# Reshaping an antibody interface with LpqH

The antibody Fv studied here covered a surface of the mycobacterial lipoprotein LpqH formed by several strands and adjoining loops, where small residues lay among charged ones. All structures and binding changes came from computation, not observation.

Target sequence: MPPGTAQVTINDHALPETHAVKCVPMGSLTAVTTGDSAVGTNAFVSNESALTAKSVNISNLGGFTGSFADGLQGAAGVTLQGYTYTIRGRAEGFDTDNASLRAVGTFTIKVAC

Starting design: VH: EVQLQQSGAELVKAGASVKLSCPASGLTFSKSIMHWVKQRPEQGLEWIGRIYAESGKTKFDPKFQGKATITADTSSNTAYLQLSSLTSEDTAVYYCAREKFAVLAYWGQGTTLTVSS VL: DIQMTQSSSSFSVSLGDRVTITCKATEDLFNLVAWYQQKPGSAPRLLISGATKLQTGVPSRFSGSGSGKDYTLSITSLQTEDVATYYCQQVLELLITFGGGTKLEIK

The predicted pose of the binder on its target:
Amino acid sequence: MPPGTAQVTINDHALPETHAVKCVPMGSLTAVTTGDSAVGTNAFVSNESALTAKSVNISNLGGFTGSFADGLQGAAGVTLQGYTYTIRGRAEGFDTDNASLRAVGTFTIKVAC
Amino acid sequence: EVQLQQSGAELVKAGASVKLSCPASGLTFSKSIMHWVKQRPEQGLEWIGRIYAESGKTKFDPKFQGKATITADTSSNTAYLQLSSLTSEDTAVYYCAREKFAVLAYWGQGTTLTVSS
Amino acid sequence: DIQMTQSSSSFSVSLGDRVTITCKATEDLFNLVAWYQQKPGSAPRLLISGATKLQTGVPSRFSGSGSGKDYTLSITSLQTEDVATYYCQQVLELLITFGGGTKLEIK
């Protein structure tokens, strides 16, 4: 993938490629952001030992809002190939248009930093 | 302490239906994702399906679509498995389990169902 | 849908042995794998989550490893209480699949 691009899939529905990408190293953590706080994703990955996903927040993408947080809810794994992270897993949250009903959503976030 | 205290053994005639219960305690049931797993004698584990207790949303393995119905009652903190049109293939132990961190962290003791001809 | 295969249905083992149980998936699981122990007459018990994370109360002789499509559960210095059937499970998809199980038998 070209640097500065991302592909996000929510509940098996691939969303359009985006260039709204930020990758910010913070010691052993890297913050990976697509879109913005209203419509997008934010993830933290760690390379302190093995490469691991620490959190993923999904805001109003593919009709879903939810999160994975290591040790709290959901599950996620991450791989890095060249400059491209692939973060995949399950988040807990709700369908954005029906926030009173809890749901589980799957996600795949590919981001070329 | 999370406890899943499943209902007792059942003996039911072929062609009938049965409803198994899984009362839960020591957890926030409305936020639970509850699963049902089948195990025939000397066989492996077969996932039947799950329910998100608050919303009632379910998902089933295709093999159990039309055979199994999963419900939850948040006022009694109980998940249910209903099996219809029983045959000898339905003779098994049925486990309920609670998901945590995407894995089946807590299991009930199982309910033995025997289907007689 | 992800298929999980445990190539050995049973192992004949001796006390004190190191035992390795394998599980292969049809797709990359990103370490989203769990291992369960089931003793005869009992419900399954979660041993390992995230491919490598031992659950509370699980003896340190158990360990998990693997990546991609291939995962293992290892038991060092096998004890009598480890006689059981072991199942792997993928947790990547919302449709849960278990491996077929691997039964450990003494002698």
């Amino acid at each position: 993938m070209p640097p500065g691009t991302a592909q996000v899939t929510i509940n098996d529905h691939a969303l359009p490629e985006t260039h709204a990408v930020k990758c910010v190293p913070m010691g052993s953590l890297t913050a990976v952001t697509t879109g913005d706080s209203a419509v997008g994703t934010n993830a933290f990955v760690s390379n302190e030992s093995a490469l691991t996903a620490k959190s993923v927040n999904i805001s109003n993408l593919g009709g879903f809002t939810g999160s994975f947080a290591d040790g709290l809810q959901g599950a996620a794994g991450v791989t890095l190939q060249g400059y491209t992270y692939t973060i995949r897993g399950r988040a807990e949250g709700f369908d954005t248009d029906n926030a009173s009903l809890r749901a589980v959503g799957t996600f795949t976030i590919k981001v070329a930093c | 302490e999370v406890q899943l205290q499943q209902s007792g053994a059942e003996l039911v005639k072929a062609g009938a239906s049965v409803k198994l219960s899984c009362p839960a305690s020591g957890l926030t049931f409305s936020k639970s994702i509850m699963h049902w797993v089948k195990q025939r004698p000397e066989q492996g584990l077969e996932w039947i399906g799950r329910i998100y207790a608050e919303s009632g949303k379910t998902k089933f393995d295709p093999k159990f679509q039309g055979k199994a119905t999963i419900t939850a009652d948040t006022s009694s903190n109980t998940a249910y498995l209903q099996l219809s049109s029983l045959t000898s293939e339905d003779t098994a132990v049925y486990y309920c389990a609670r998901e945590k961190f995407a894995v089946l962290a807590y299991w009930g003791q199982g309910t033995t169902l025997t289907v007689s001809s | 849908d992800i298929q999980m295969t445990q190539s050995s249905s049973s192992f004949s083992v001796s006390l004190g042995d190191r035992v390795t149980i394998t599980c292969k998936a049809t797709e990359d699981l990103f370490n989203l794998v769990a291992w369960y122990q089931q003793k005869p007459g009992s419900a399954p018990r979660l041993l390992i989550s995230g491919a490598t994370k031992l659950q509370t109360g699980v003896p340190s002789r158990f360990s998990g490893s693997g990546s991609g499509k291939d995962y293992t559960l290892s038991i060092t210095s096998l004890q009598t209480e480890d006689v059981a059937t072991y199942y792997c499970q993928q947790v990547l998809e919302l449709l849960i699949t278990f491996g077929g199980g691997t039964k450990l038998e003494i002698k």

Numbering runs sequentially along each chain, rather than following an antibody scheme. Binder residues are labelled heavy-chain or light-chain; all others belong to the target. Each mutant was compared with the running best, initially the starting design.

## Mutant 1

Heavy-chain Y52V + light-chain F30N + L94F replaced side chains that lay against, respectively, target residues 102–104; Gly77, Thr79, Thr86 and Arg88; and Val104 and Thr106. The combination was predicted to be damaging. No reliable pose emerged, although losing two aromatic contact surfaces was a plausible cause.

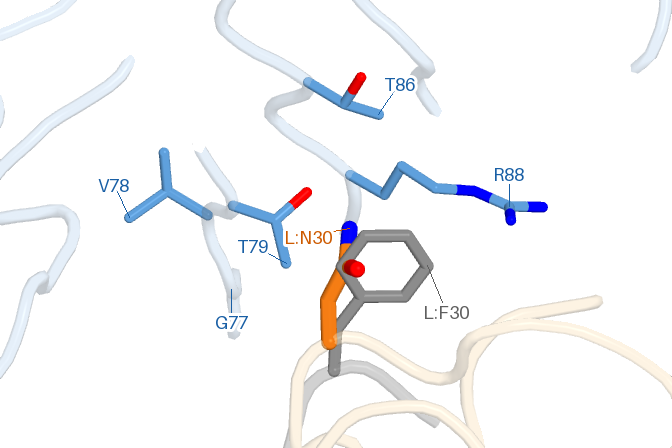
Light-chain F30N near Gly77, Thr79 and Arg88, with the old side chain gray, the new one orange and target residues blue. These views use one predicted model apiece and draw its polar contacts as dashes; the text goes by what most predictions agree on, which may be fewer bonds.

## Mutant 2

Heavy-chain Y52Q + F101L removed one ring from target residues 102–104 and another from Gly71 and Leu72. This was predicted to boost binding greatly and became the running best. Heavy-chain Gln52 hydrogen-bonded to the Arg102 backbone, while heavy-chain Leu101 met Gly71 and Gln73. Either change might have outweighed the packing lost nearby.

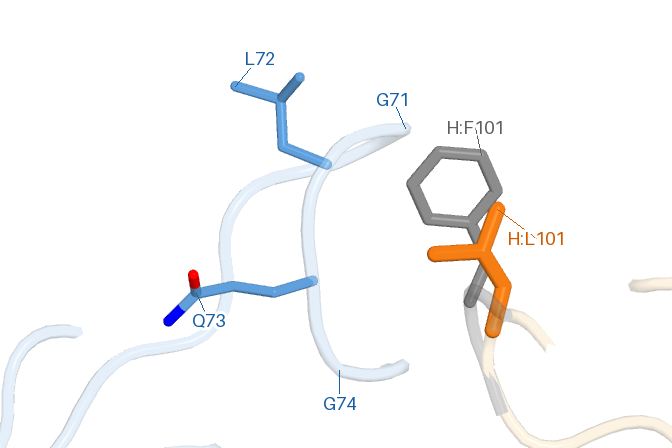
Heavy-chain F101L beside Gly71, Leu72 and Gln73.

## Mutant 3

Heavy-chain L101M + light-chain V91W altered the leucine against Gly71 and Gln73 and a valine whose backbone bonded to Arg90. The pair was predicted to be severely damaging, and its placement was uncertain. Tryptophan may have crowded the interface, but methionine could also have contributed.

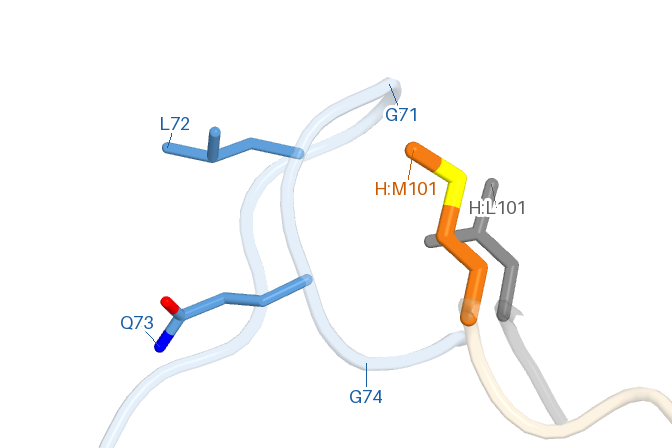
Heavy-chain L101M beside Gly71 and Gln73.

## Mutant 4

Light-chain L32P changed the CDR-L1 residue resting on Ala75 and Ala76. Alone, it was predicted to diminish binding sharply, leaving no dependable pose. Proline lacks leucine's reach and restricts the backbone, so it probably spoiled the fit against these alanines.

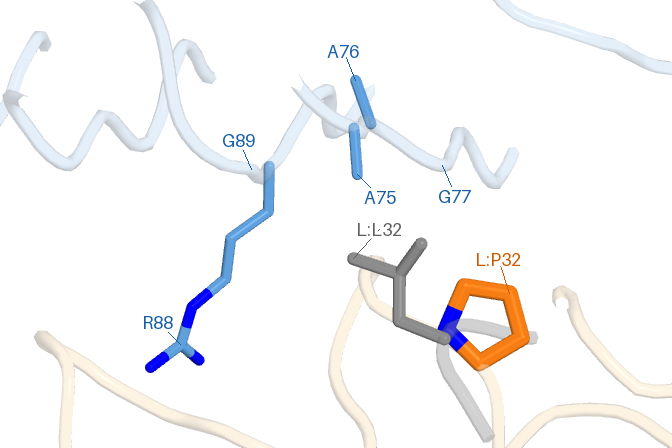
Light-chain L32P, overlaid on the earlier design's pose, near Ala75 and Ala76.

## Mutant 5

Heavy-chain L101G + light-chain K53R removed the side chain contacting Gly71 and Gln73 and exchanged the lysine paired with Asp70. Binding was predicted to diminish. Arginine preserved the salt bridge, whereas glycine only grazed Gly74 and Ala75, and heavy-chain Lys31 lost its backbone bond to Arg102. Reduced packing seemed the likelier explanation.

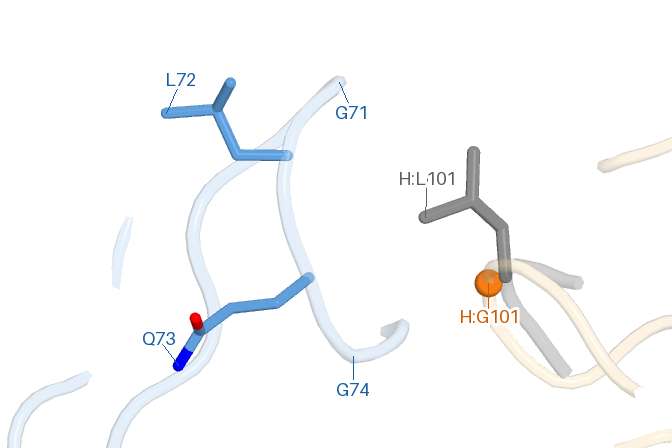
Heavy-chain L101G near Gly71, Gln73 and Gly74.

## Mutant 6

Heavy-chain A102D + light-chain K53H replaced an alanine lying against Arg90 and the lysine bridging to Asp70. The result was predicted to be highly damaging, with no trustworthy pose. Mostly neutral histidine would weaken the ion pair, and aspartate might have been repelled by nearby Glu92.

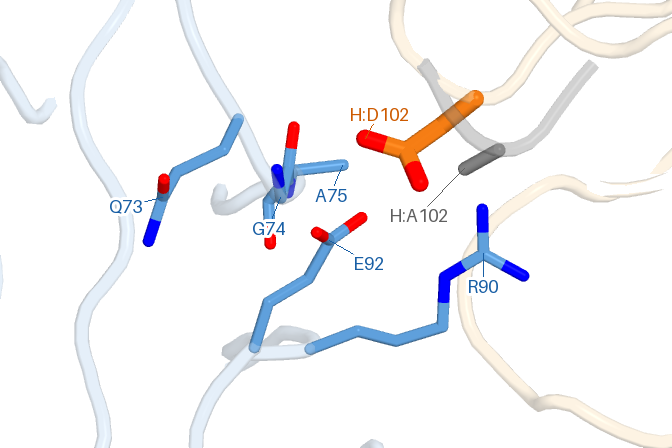
Heavy-chain A102D near Arg90 and Glu92.

## Mutant 7

Heavy-chain L101Y + light-chain L32F put rings in place of the leucines touching Gly71 and Gln73, and Ala75 and Ala76. These were predicted to diminish binding substantially. The Fv could not be placed reliably; one or both rings may have been too bulky.

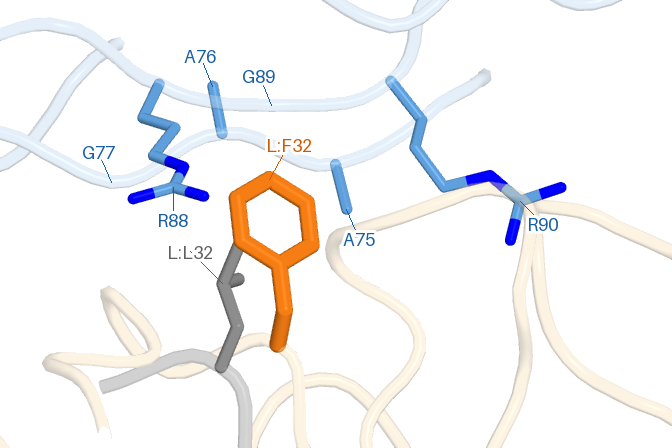
Light-chain L32F near Ala75 and Ala76.

## Mutant 8

Light-chain L92F enlarged a CDR-L3 residue packed against Arg88. The substitution was predicted to be damaging. Phenylalanine also reached Gly89 and Thr106, but the backbones of light-chain Val91 and Glu93 lost their hydrogen bonds to Arg90. The extra packing apparently failed to repay that loss.

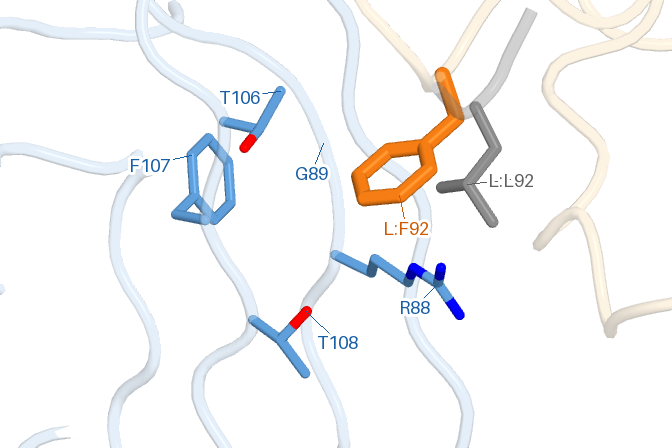
Light-chain L92F beside Arg88, Gly89 and Thr106.

## Mutant 9

Heavy-chain Q52E + light-chain V91T changed the glutamine bonded to the Arg102 backbone and the valine whose backbone bonded to Arg90. Predicted to be advantageous, the pair became the running best. Threonine kept its backbone bond, and glutamate packed against Val104 instead. Heavy-chain Lys31 lost its bond to Arg102 but remained close to that like charge. The contacts did not clearly explain the gain.

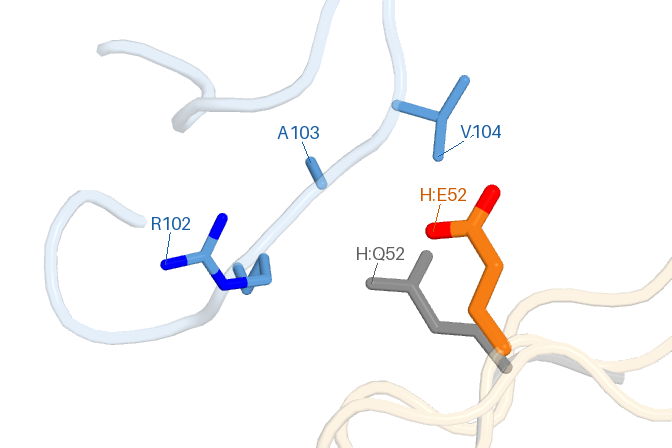
Heavy-chain Q52E near Arg102, Ala103 and Val104.

## Mutant 10

Heavy-chain S55N lengthened a CDR-H2 residue that only brushed target Leu101 and Arg102. It was predicted to boost binding and was carried forward. Asparagine packed against target Leu101 and bonded to the Arg102 backbone, while heavy-chain Glu52 gained a bond to the Val104 backbone. The longer polar side chain probably seated the loop better.

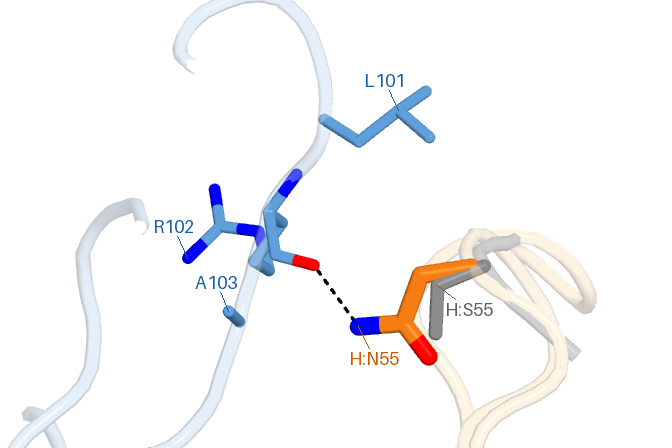
Heavy-chain S55N beside target Leu101 and Arg102.

## Mutant 11

Heavy-chain A53V + G56R + light-chain I96P involved residues with no persistent target contact. The trio was predicted to be advantageous and became the running best. The replacements made no lasting contact either, but heavy-chain Glu54 now packed against Arg102 and bonded to its backbone, suggesting an indirect effect on loop shape.

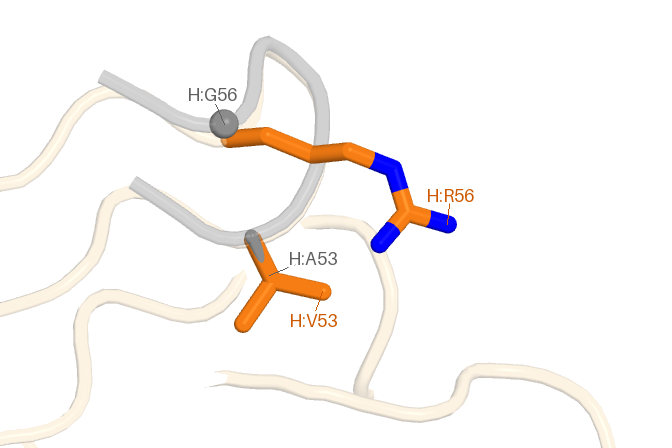
Heavy-chain A53V + G56R, with no target residue close enough to draw.

## Mutant 12

Heavy-chain K57Y + L101P + light-chain L32I altered, respectively, the salt bridge to Asp95, the packing against target residues 71–73, and the contact with Ala75 and Ala76. Predicted binding diminished sharply. Isoleucine retained both alanines, but tyrosine found no steady partner and proline met only Gly74. The lost ion pair and displaced packing probably both mattered.

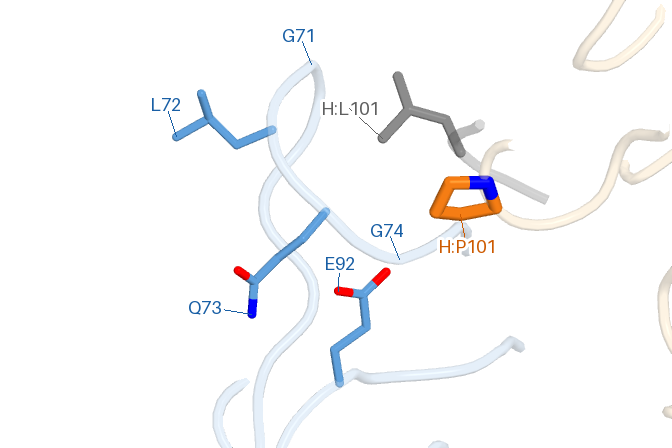
Heavy-chain L101P near Gly71, Leu72, Gln73 and Gly74.

## Mutant 13

Light-chain F30H + L32A changed the ring covering target residues 77–79, Thr86 and Arg88, and the leucine on Ala75 and Ala76. This was predicted to be strongly damaging. Histidine kept most of the ring's contacts and bonded to Thr79, but alanine no longer held the target. The new bond seemingly could not replace the hydrophobic packing.

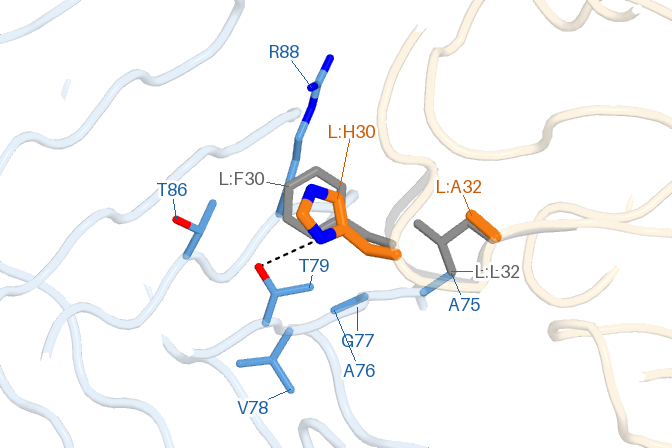
Light-chain F30H + L32A near Ala75, Ala76, Thr79 and Arg88.

## Mutant 14

Heavy-chain K31H + T58K + V103A replaced the lysine near Arg102 and two residues lacking stable target contacts. The mutant was predicted to boost binding and became the running best. Histidine packed against Arg102 and hydrogen-bonded to it, while the other two stayed out of contact. Relief of charge repulsion was a likely contributor, though it was not tested alone.

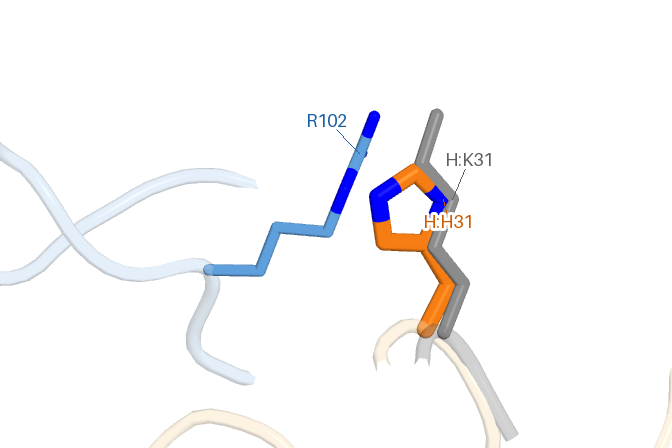
Heavy-chain K31H beside Arg102.

## Mutant 15

Heavy-chain E52Y + L101F restored the original rings, replacing the glutamate bonded to the Val104 backbone and the leucine against target residues 71–73. The reversal was predicted to be very damaging. Both rings kept the packing partners, but the Val104 bond vanished. Heavy-chain Asn55 lost its hold on target Leu101 and Arg102, and light-chain Leu92 lost its backbone bond to Arg90. Added bulk may have pried these contacts apart.

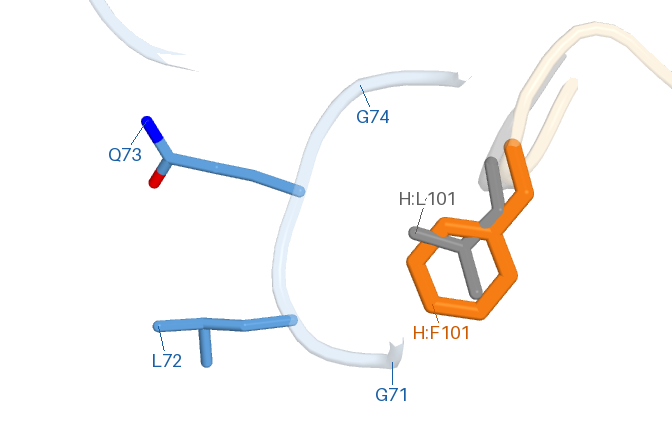
Heavy-chain L101F beside Gly71, Leu72 and Gln73.

## Mutant 16

Heavy-chain E52F + L101Q + light-chain L32W changed the residues contacting, respectively, Val104, target residues 71–73, and Ala75 and Ala76. They were predicted to diminish binding greatly, and no credible pose was found. Crowding and the loss of a hydrogen-bonding group were both plausible causes.

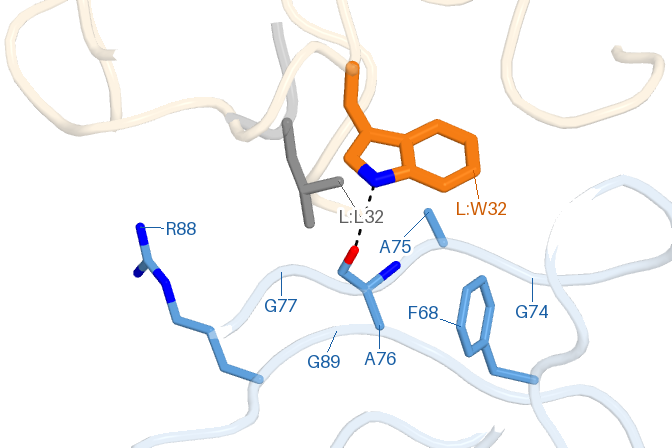
Light-chain L32W near Ala75 and Ala76.

## What the target favored

Mutant 14 was best overall, with a confidently modelled interface and predicted binding far above the start. It carried heavy-chain K31H + Y52E + A53V + S55N + G56R + T58K + F101L + V103A and light-chain V91T + I96P.

Final design: VH: EVQLQQSGAELVKAGASVKLSCPASGLTFSHSIMHWVKQRPEQGLEWIGRIEVENRKKKFDPKFQGKATITADTSSNTAYLQLSSLTSEDTAVYYCAREKLAALAYWGQGTTLTVSS VL: DIQMTQSSSSFSVSLGDRVTITCKATEDLFNLVAWYQQKPGSAPRLLISGATKLQTGVPSRFSGSGSGKDYTLSITSLQTEDVATYYCQQTLELLPTFGGGTKLEIK

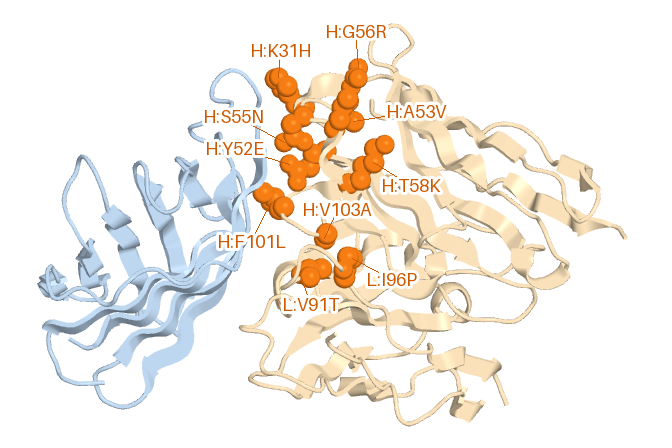
The final complex, with the target pale blue, the binder pale orange and side chains differing from the start as orange spheres.

The predictions favored polar side chains at heavy-chain 52, 54 and 55, bonding to the target backbone at Arg102 and Val104, with histidine at heavy-chain 31 facing Arg102. They favored leucine at heavy-chain 101 against target residues 71–73 and at light-chain 32 against Ala75 and Ala76, alongside light-chain Phe30 across the strands. Most of these preferences rested on combined substitutions.

The best design also kept salt bridges from heavy-chain Lys57 to Asp95, heavy-chain Glu99 to Arg90, light-chain Lys53 to Asp70 and light-chain Glu93 to Arg88, together with the backbone bonds from light-chain 91–93 to Arg90. The predictions argued against breaking these links, placing aromatics at heavy-chain 52 and 101 or light-chain 92, and replacing light-chain Leu32, especially with proline.